# Reshaping a nanobody against a FlgD Ig-like domain

Our target is a FlgD Ig-like domain-containing protein from the FCB group.

Target sequence: MQLKQNYPNPFNPATTIPFALSADLFANGHRPVVSLKIYNVLAQLVATPILQGSGEQVDNLQLSCSSATECSFSAYWDGNVRSTGQQAASGVYIYQLVVDGRRFTKKMIIMK

Starting nanobody, numbered sequentially along the chain: QVQLVETGGGLVQAGGSLRLSCAASGNIGRAEVTGWYRQAPGKQRELVAAILRGGKTIYADSVQGRFTISRDNAKNAVYLQMNSLTPEDTAVYFCNALYDDPSSPLGFRFYWGQGTQVTVSS

The predicted pose of the binder on its target:
């Protein structure tokens, strides 16, 4: 299970956030619940990216997988701040993946 | 716990220069990001400049080319050289450091200084 580095990084205005879940998380018909959220250095929520393919926000989202070993997903962030609709400023941002309550965090950089 | 203390603020004429210093009580070389933010009255706190552990620097558009961030790990200090100041640069300037901390809710721990006032007169 792995939260991966976003690409491009640094980025402007958009980035892809890849993550992989072990097939074990889907065993016995279980569907893991995932959230992926983006924060600034004031710990304020900036955005919830969407899952590529479905277009659903990655917010308490149940995932499915048919792979025997590893299931790969990608989230997309267009660089817009959810509360304002404006593009996020240059700076350091934190993205956190939560999978069934387990937390994984990385940082990313916007450079305009 | 890391303490950050800013110095070097003051009153300066437009077009002038100031150098801000941020002294850290902990190992600043282990911080993932260190930097400077500013807050003018009635405005939100905004990024001015940051430097990553690997040395990469980031600047707000409004200060690009005028301000330079640097770090001295041996002195546990971060600096902001501010040139060509304008009245729009008037704000309280805050030093910030972000460390890895898996026990924290966001996986990082943030430290802030108490701020130093910079006032640029026209």
């Amino acid at each position: 299970m792995q939260l991966k580095q976003n690409y491009p990084n640094p980025f402007n205005p958009a980035t892809t956030i890849p993550f992989a879940l072990s097939a074990d998380l889907f065993a016995n018909g279980h569907r893991p619940v995932v959230s992926l959220k983006i924060y600034n250095v004031l710990a304020q929520l900036v955005a919830t990216p969407i899952l590529q393919g479905s277009g659903e926000q990655v917010d308490n989202l149940q995932l499915s997988c048919s792979s025997a070993t590893e299931c790969s997903f990608s989230a997309y962030w267009d660089g817009n701040v959810r509360s304002t609709g404006q593009q996020a400023a240059s700076g350091v941002y934190i993205y956190q993946l939560v999978v069934d309550g387990r937390r994984f965090t990385k940082k990313m950089i916007i450079m305009k | 716990q890391v303490q950050l203390v800013e110095t070097g603020g003051g009153l300066v004429q437009a077009g002038g220069s100031l150098r801000l210093s941020c002294a850290a009580s902990g190992n600043i070389g282990r911080a993932e990001v260190t930097g400077w933010y500013r807050q003018a009255p009635g405005k939100q706190r905004e990024l001015v400049a940051a430097i990553l552990r690997g040395g990469k620097t980031i600047y707000a558009d409004s200060v690009q080319g005028r301000f330079t961030i640097s770090r001295d790990n041996a002195k546990n200090a971060v600096y902001l050289q501010m040139n060509s100041l304008t009245p729009e640069d008037t704000a309280v300037y805050f030093c910030n450091a972000l460390y890895d901390d898996p026990s924290s809710p966001l996986g990082f721990r943030f430290y802030w200084g108490q701020g130093t006032q910079v006032t640029v007169s026209s």

The structures and effects we discuss come from a structural model: they are plausible predictions, unverified by experiment.

## Aspartate in place of Asn96 and Ser104, isoleucine in place of Phe110

We begin in the binder's CDR3. Asn96 has no stable contact, Ser104 grazes target Arg103, and Phe110 rests on target Val41 and Ile94.

This candidate is predicted to underperform the current lead, our starting design. Neither aspartate finds a partner, and isoleucine reaches only Val41. Losing the ring's hydrophobic coverage may contribute.

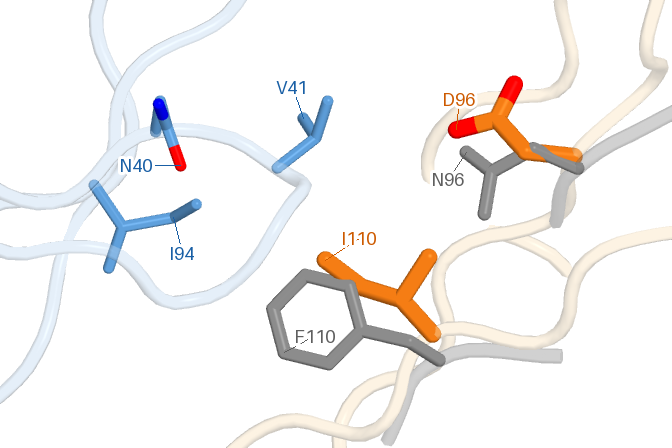
Isoleucine in place of Phe110 and aspartate in place of Asn96, with target Asn40, Val41 and Ile94; old side chains are gray, new ones orange and target residues blue. Only one of the repeated predictions is pictured each time, with dashes for its possible hydrogen bonds; the discussion ignores those that don't recur across predictions.

## Methionine in place of Leu98, threonine in place of Gly107, leucine in place of Phe108

Still in CDR3, Leu98 brushes target Val41 and Ile94, Gly107 brushes target Thr105, and Phe108 lies against target Ile94, Thr105 and Lys106.

The predicted effect on binding is a reduction. Methionine meets target Ile94 and Lys107, and threonine touches target Arg103 and hydrogen-bonds to Thr105, but leucine misses Lys106. Perhaps the smaller side chain, or losing glycine's flexibility, outweighs the additions.

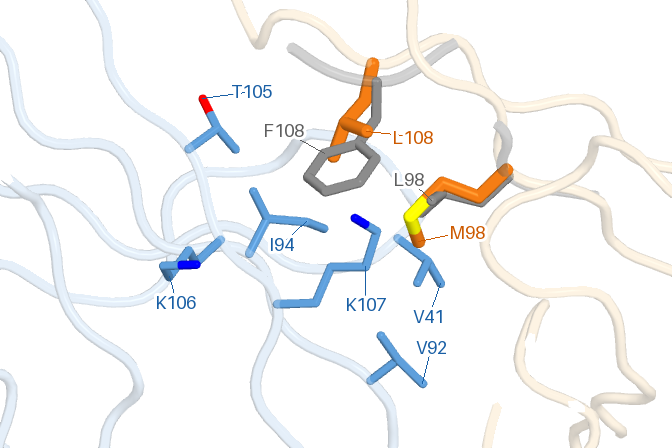
Leucine in place of Phe108 and methionine in place of Leu98, with target Ile94, Thr105, Lys106 and Lys107.

## Tyrosine in place of Val33, glutamine in place of Pro105 and Leu106

Val33, in CDR1, touches target Val92 and Lys107. In CDR3, Pro105 makes backbone hydrogen bonds to target Gln96 and Arg103. Leu106 makes one to target Thr105 and nestles against target Tyr39 and Ala43.

We expect this candidate to lose affinity. Tyrosine keeps only Val92. The glutamines still make backbone bonds, but the packing against Tyr39 and Ala43 disappears, suggesting that patch prefers a nonpolar partner.

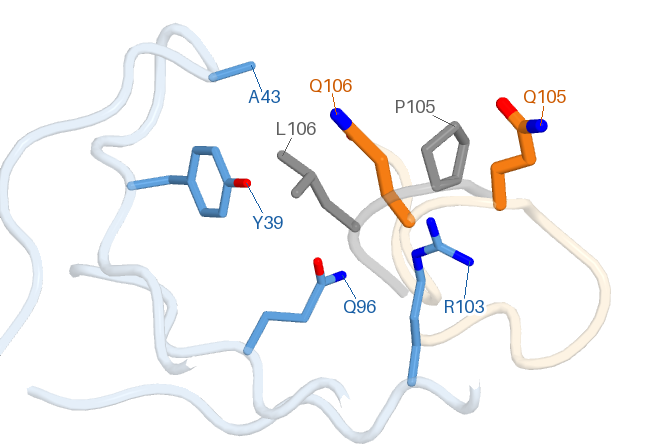
Glutamine in place of Leu106 and Pro105, with target Tyr39, Ala43, Gln96 and Arg103.

## Aspartate in place of Glu32, isoleucine in place of Val33, arginine in place of Pro102

In CDR1, Glu32 forms a salt bridge with target Lys107, beside Val33 on target Val92 and Lys107. Pro102, in CDR3, has no lasting contact.

This is likely a better binder, and it becomes the current lead. Aspartate preserves the bridge, isoleucine also reaches target Ile109, and arginine stays unpaired. Framework Leu47 gains a backbone bond with target Ser90, while binder Leu52 and Ile58 loosen from Ile109. A snugger CDR1 fit could explain the gain, though the three replacements are inseparable here.

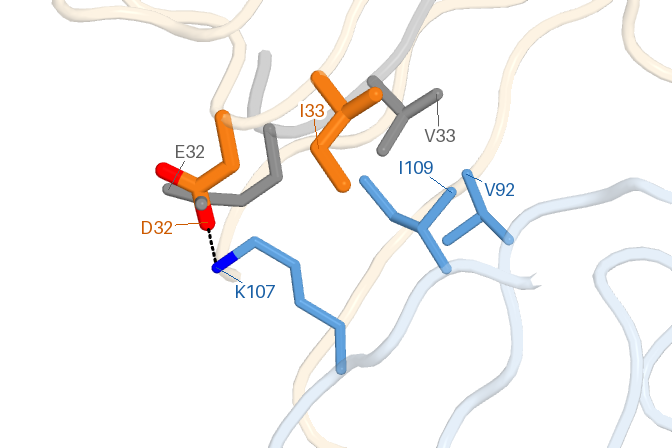
Isoleucine in place of Val33 and aspartate in place of Glu32, with target Val92, Lys107 and Ile109.

## Lysine in place of Tyr59, alanine in place of Leu106, methionine in place of Phe110

Tyr59, in CDR2, skims target Met111. Leu106 contacts target Tyr39, Ala43 and Thr105, and Phe110 covers target Val41 and Ile94.

The modelled binder holds on more loosely than the current lead. Lysine still skims Met111, but alanine merely grazes Thr105 and methionine misses Ile94. Reduced hydrophobic packing is a plausible cause.

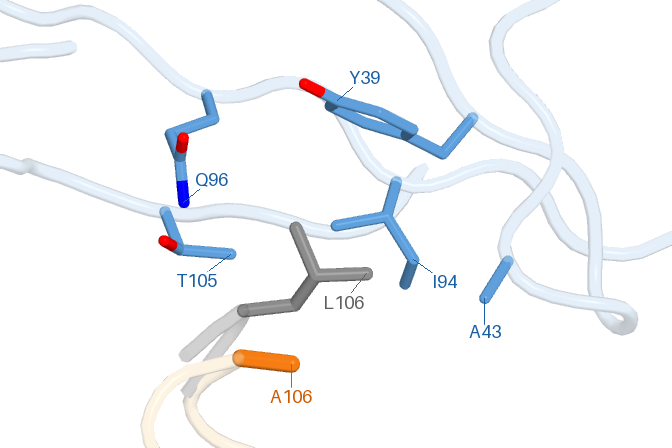
Alanine in place of Leu106, with target Tyr39, Ala43 and Thr105.

## Leucine in place of Phe110

Now only Phe110 changes, the ring spanning target Val41 and Ile94.

We drop this candidate, since it is predicted to bind worse. Leucine keeps Val41 alone, and binder Leu106 and Phe108 lose their hold on target Thr105, although binder Asp100 gains a salt bridge to target Lys107. Hydrophobicity alone seems insufficient: the ring's shape probably supports the surrounding loop.

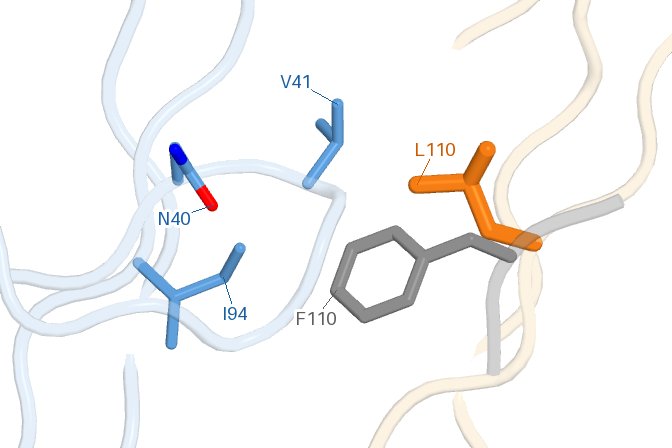
Leucine in place of Phe110, with target Asn40, Val41 and Ile94.

## Aspartate in place of Leu52, tyrosine in place of Asp100, glycine in place of Ser103

Leu52, in CDR2, now only brushes target Ile109. Asp100 and Ser103, in CDR3, have no persistent contacts.

This set is predicted to outperform the current lead, so we carry all three forward. No new residue touches the target steadily, leaving the gain without a direct explanation. The loops may settle differently, since binder Ile58, Leu98 and Phe110 pick up target Ile109, Val41 and Ala43, respectively.

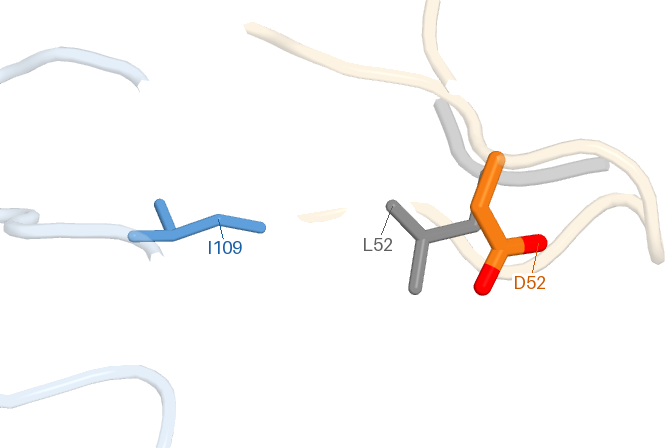
Aspartate in place of Leu52, with target Ile109.

## Leucine in place of Ser104

Ser104 sits in CDR3 without a stable target contact.

The computed effect on binding is an improvement, making this the current lead. Leucine only grazes target Arg103, so the benefit is probably indirect. Binder Tyr100 now rests on target Thr105, Tyr37 regains target Val41, and Leu98 trades that valine for target Lys107. Binder Ile33, meanwhile, lets go of target Ile109.

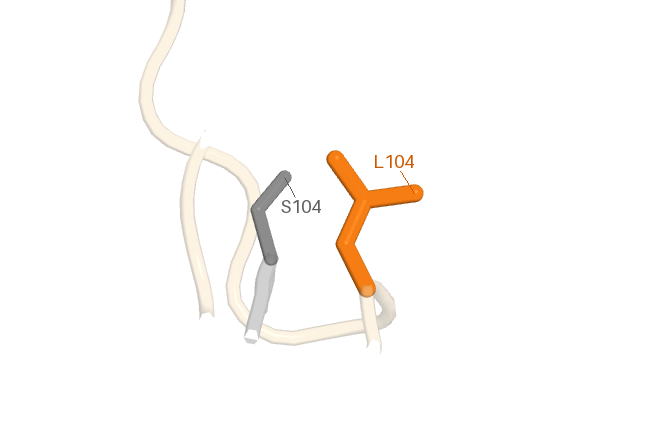
Leucine in place of Ser104, with no target residue near enough to draw.

## Tyrosine in place of Ile58, leucine in place of Phe108, tryptophan in place of Phe110

Ile58, in CDR2, touches target Pro10, Ile109 and Met111. Phe108 now covers target Tyr39, Ala43 and Ile94, and Phe110 covers target Asn40, Val41, Val92 and Ile94.

This candidate is expected to lose affinity. Tyrosine misses Met111, and leucine gives up Tyr39 and Ala43. Tryptophan hydrogen-bonds to Val41's backbone and reaches target Leu42, but binder Leu98 loses its packing. The larger ring may unsettle its neighbors.

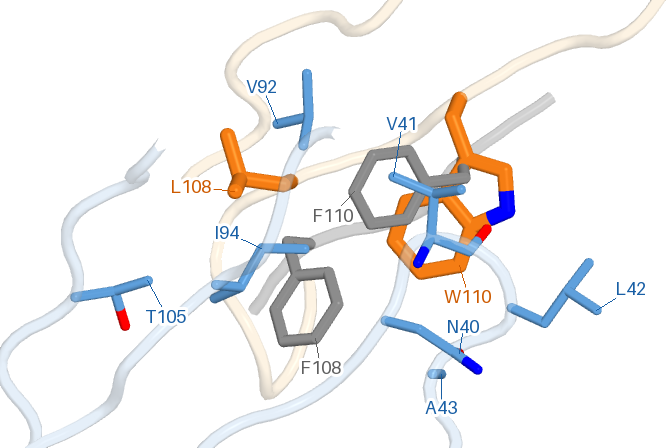
Tryptophan in place of Phe110 and leucine in place of Phe108, with target Val41, Leu42, Ala43 and Ile94.

## Tyrosine in place of Ile33, isoleucine in place of Leu98, asparagine in place of Phe110

Ile33 touches target Val92 and Lys107, Leu98 touches target Ile94 and Lys107, and Phe110 covers the patch around target Val41.

Here we likely have a far poorer binder. Tyrosine adds target Ile109, and isoleucine shifts from Ile94 to Val92. Asparagine offers only a hydrogen bond to Val41's backbone. Neither position 98 nor 110 now covers Ile94, which could explain much of the loss.

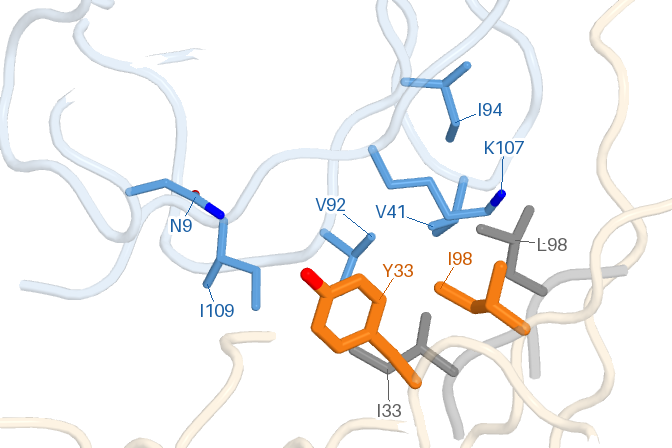
Tyrosine in place of Ile33 and isoleucine in place of Leu98, with target Val92, Ile94, Lys107 and Ile109.

## Arginine in place of Leu98

Leu98, in CDR3, lies against target Ile94 and Lys107.

The binder is predicted to hold on far more loosely. No reliable bound structure emerges, so we cannot read new contacts. A long, positive side chain presumably fits badly between a hydrophobic residue and a lysine.

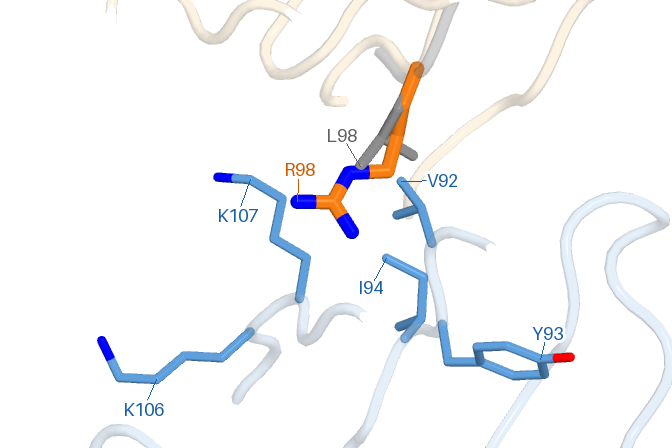
Arginine in place of Leu98, overlaid on the earlier design's pose, with target Val92, Ile94 and Lys107.

## Leucine in place of Ile33, lysine in place of Tyr59, methionine in place of Leu106

Ile33 meets target Val92 and Lys107, and Tyr59 skims target Met111. Leu106 leans on target Tyr39 and makes a backbone bond to target Gln96.

We set this candidate aside, as its computed binding is worse. All those contacts survive, and methionine even adds target Ala43, so the contacts don't explain the loss.

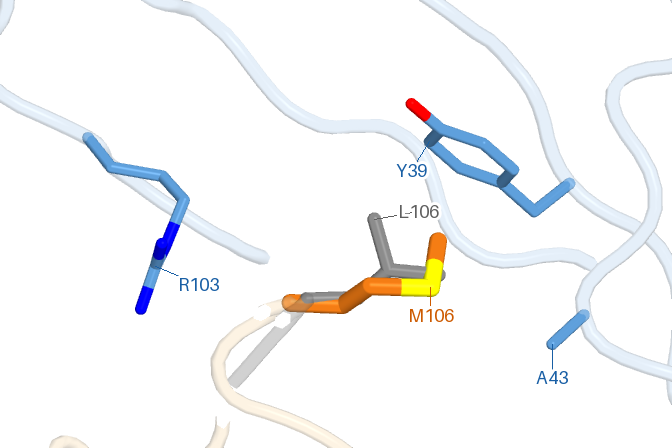
Methionine in place of Leu106, with target Tyr39, Ala43 and Arg103.

## Tryptophan in place of Tyr100 and Phe110, phenylalanine in place of Leu106

Within CDR3, Tyr100 rests on target Thr105, Leu106 on target Tyr39, and Phe110 on the patch around target Val41.

This set is predicted to underperform the current lead by a wide margin. Trp100 spreads across target Ile94 and Thr105 through Lys107, but Phe106 leaves Tyr39 and Trp110 loses target Asn40. Three enlarged side chains may overcrowd the loop.

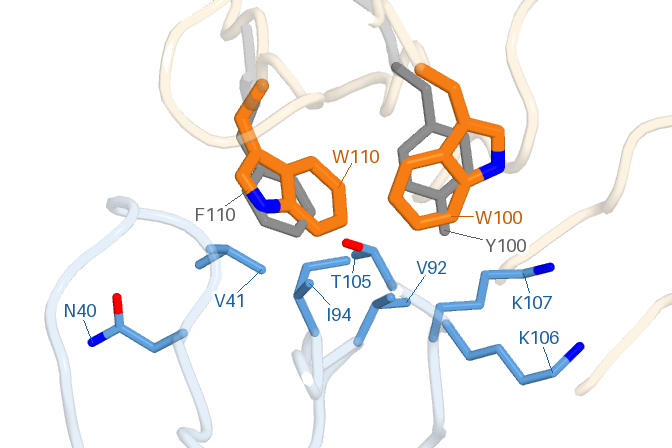
Tryptophan in place of Phe110 and Tyr100, with target Val41, Ile94, Thr105 and Lys107.

## Phenylalanine in place of Tyr59

Tyr59, in CDR2, makes only glancing contact with target Met111.

The predicted effect on binding is about neutral, and the current lead stays. Phenylalanine touches Met111 just as lightly, so the hydroxyl appears dispensable.

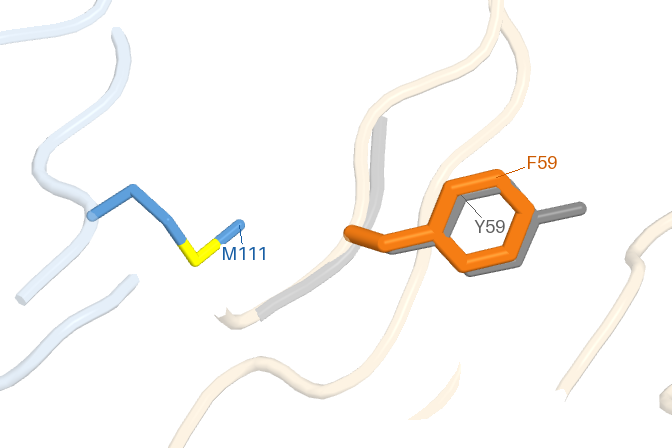
Phenylalanine in place of Tyr59, with target Met111.

## Glutamate in place of Asn96, phenylalanine in place of Tyr100, tyrosine in place of Phe110

Asn96 brushes target Val41, Tyr100 touches target Thr105, and Phe110 covers target Asn40, Val41, Val92 and Ile94.

We expect a large loss of affinity. The model cannot place this candidate with confidence. Adding a charge and a hydroxyl near hydrophobic Val41 may be costly, but we cannot single out one replacement.

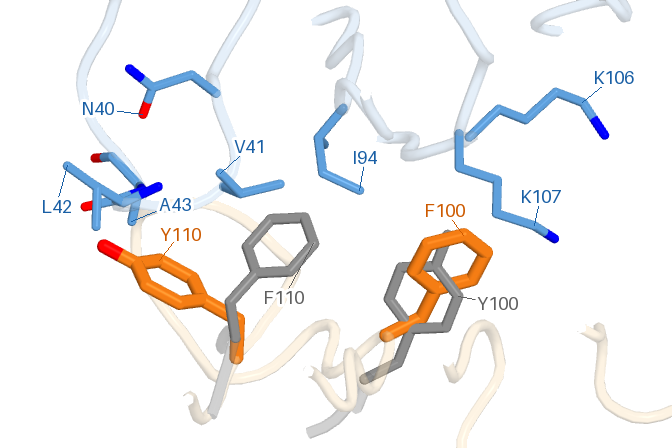
Tyrosine in place of Phe110 and phenylalanine in place of Tyr100, overlaid on the earlier design's pose, with target Val41, Ile94 and Lys107.

## Isoleucine in place of Gly107

Gly107, in CDR3, just grazes target Arg103.

This is likely a much poorer binder, with no dependable bound structure. Glycine may permit a backbone turn that branched side chains resist, which would also fit the earlier candidate carrying threonine here.

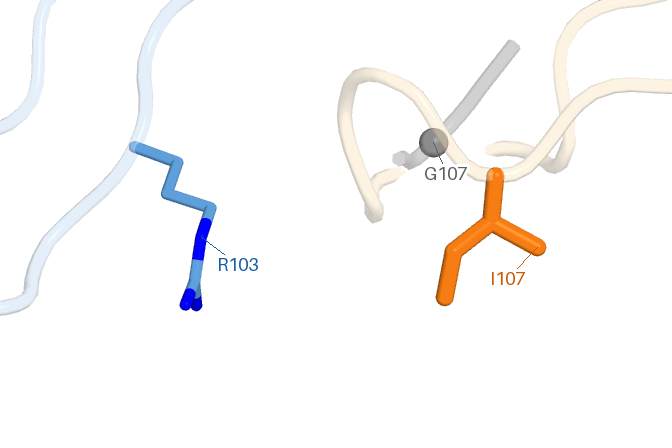
Isoleucine in place of Gly107, with target Arg103.

## What the predictions favor

Our best design carries Asp32, Ile33, Asp52, Tyr100, Arg102, Gly103 and Leu104. It is predicted to bind far better than the start, with a confidently modelled interface.

Final sequence: QVQLVETGGGLVQAGGSLRLSCAASGNIGRADITGWYRQAPGKQRELVAAIDRGGKTIYADSVQGRFTISRDNAKNAVYLQMNSLTPEDTAVYFCNALYYDRGLPLGFRFYWGQGTQVTVSS

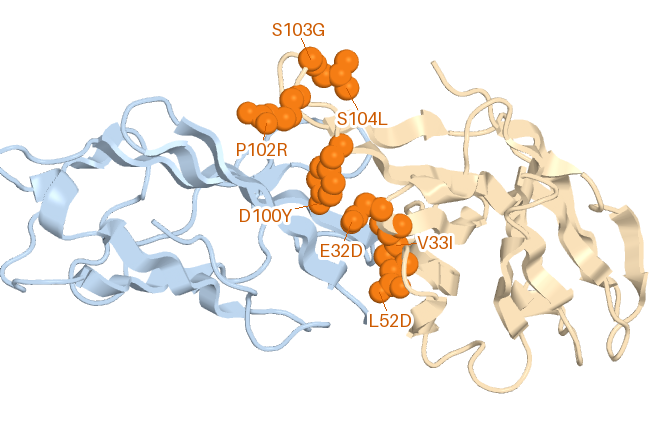
The final complex, with the target pale blue, the binder pale orange and side chains that differ from the start as orange spheres.

The predictions favor nonpolar coverage of target Tyr39, Val41, Val92 and Ile94. Binder Leu98, Leu106, Phe108 and Phe110 provide it, helped by framework Tyr37 and Trp112. Target Lys107 is served by an acid at binder position 32, with a compact, branched hydrophobe at 33. Binder Ile58 and Leu47 cover the region around target Met111, while backbone hydrogen bonds secure target Ser90, Gln96 and Arg103.

Within the binder's CDR3, the predictions also favor leucine at 104 and glycine at 107, probably for loop shape. They argue against positive charge at 98, branching at 107, enlarging several side chains at once, and replacing Phe110, where every alternative tried belongs to a candidate with weaker predicted binding.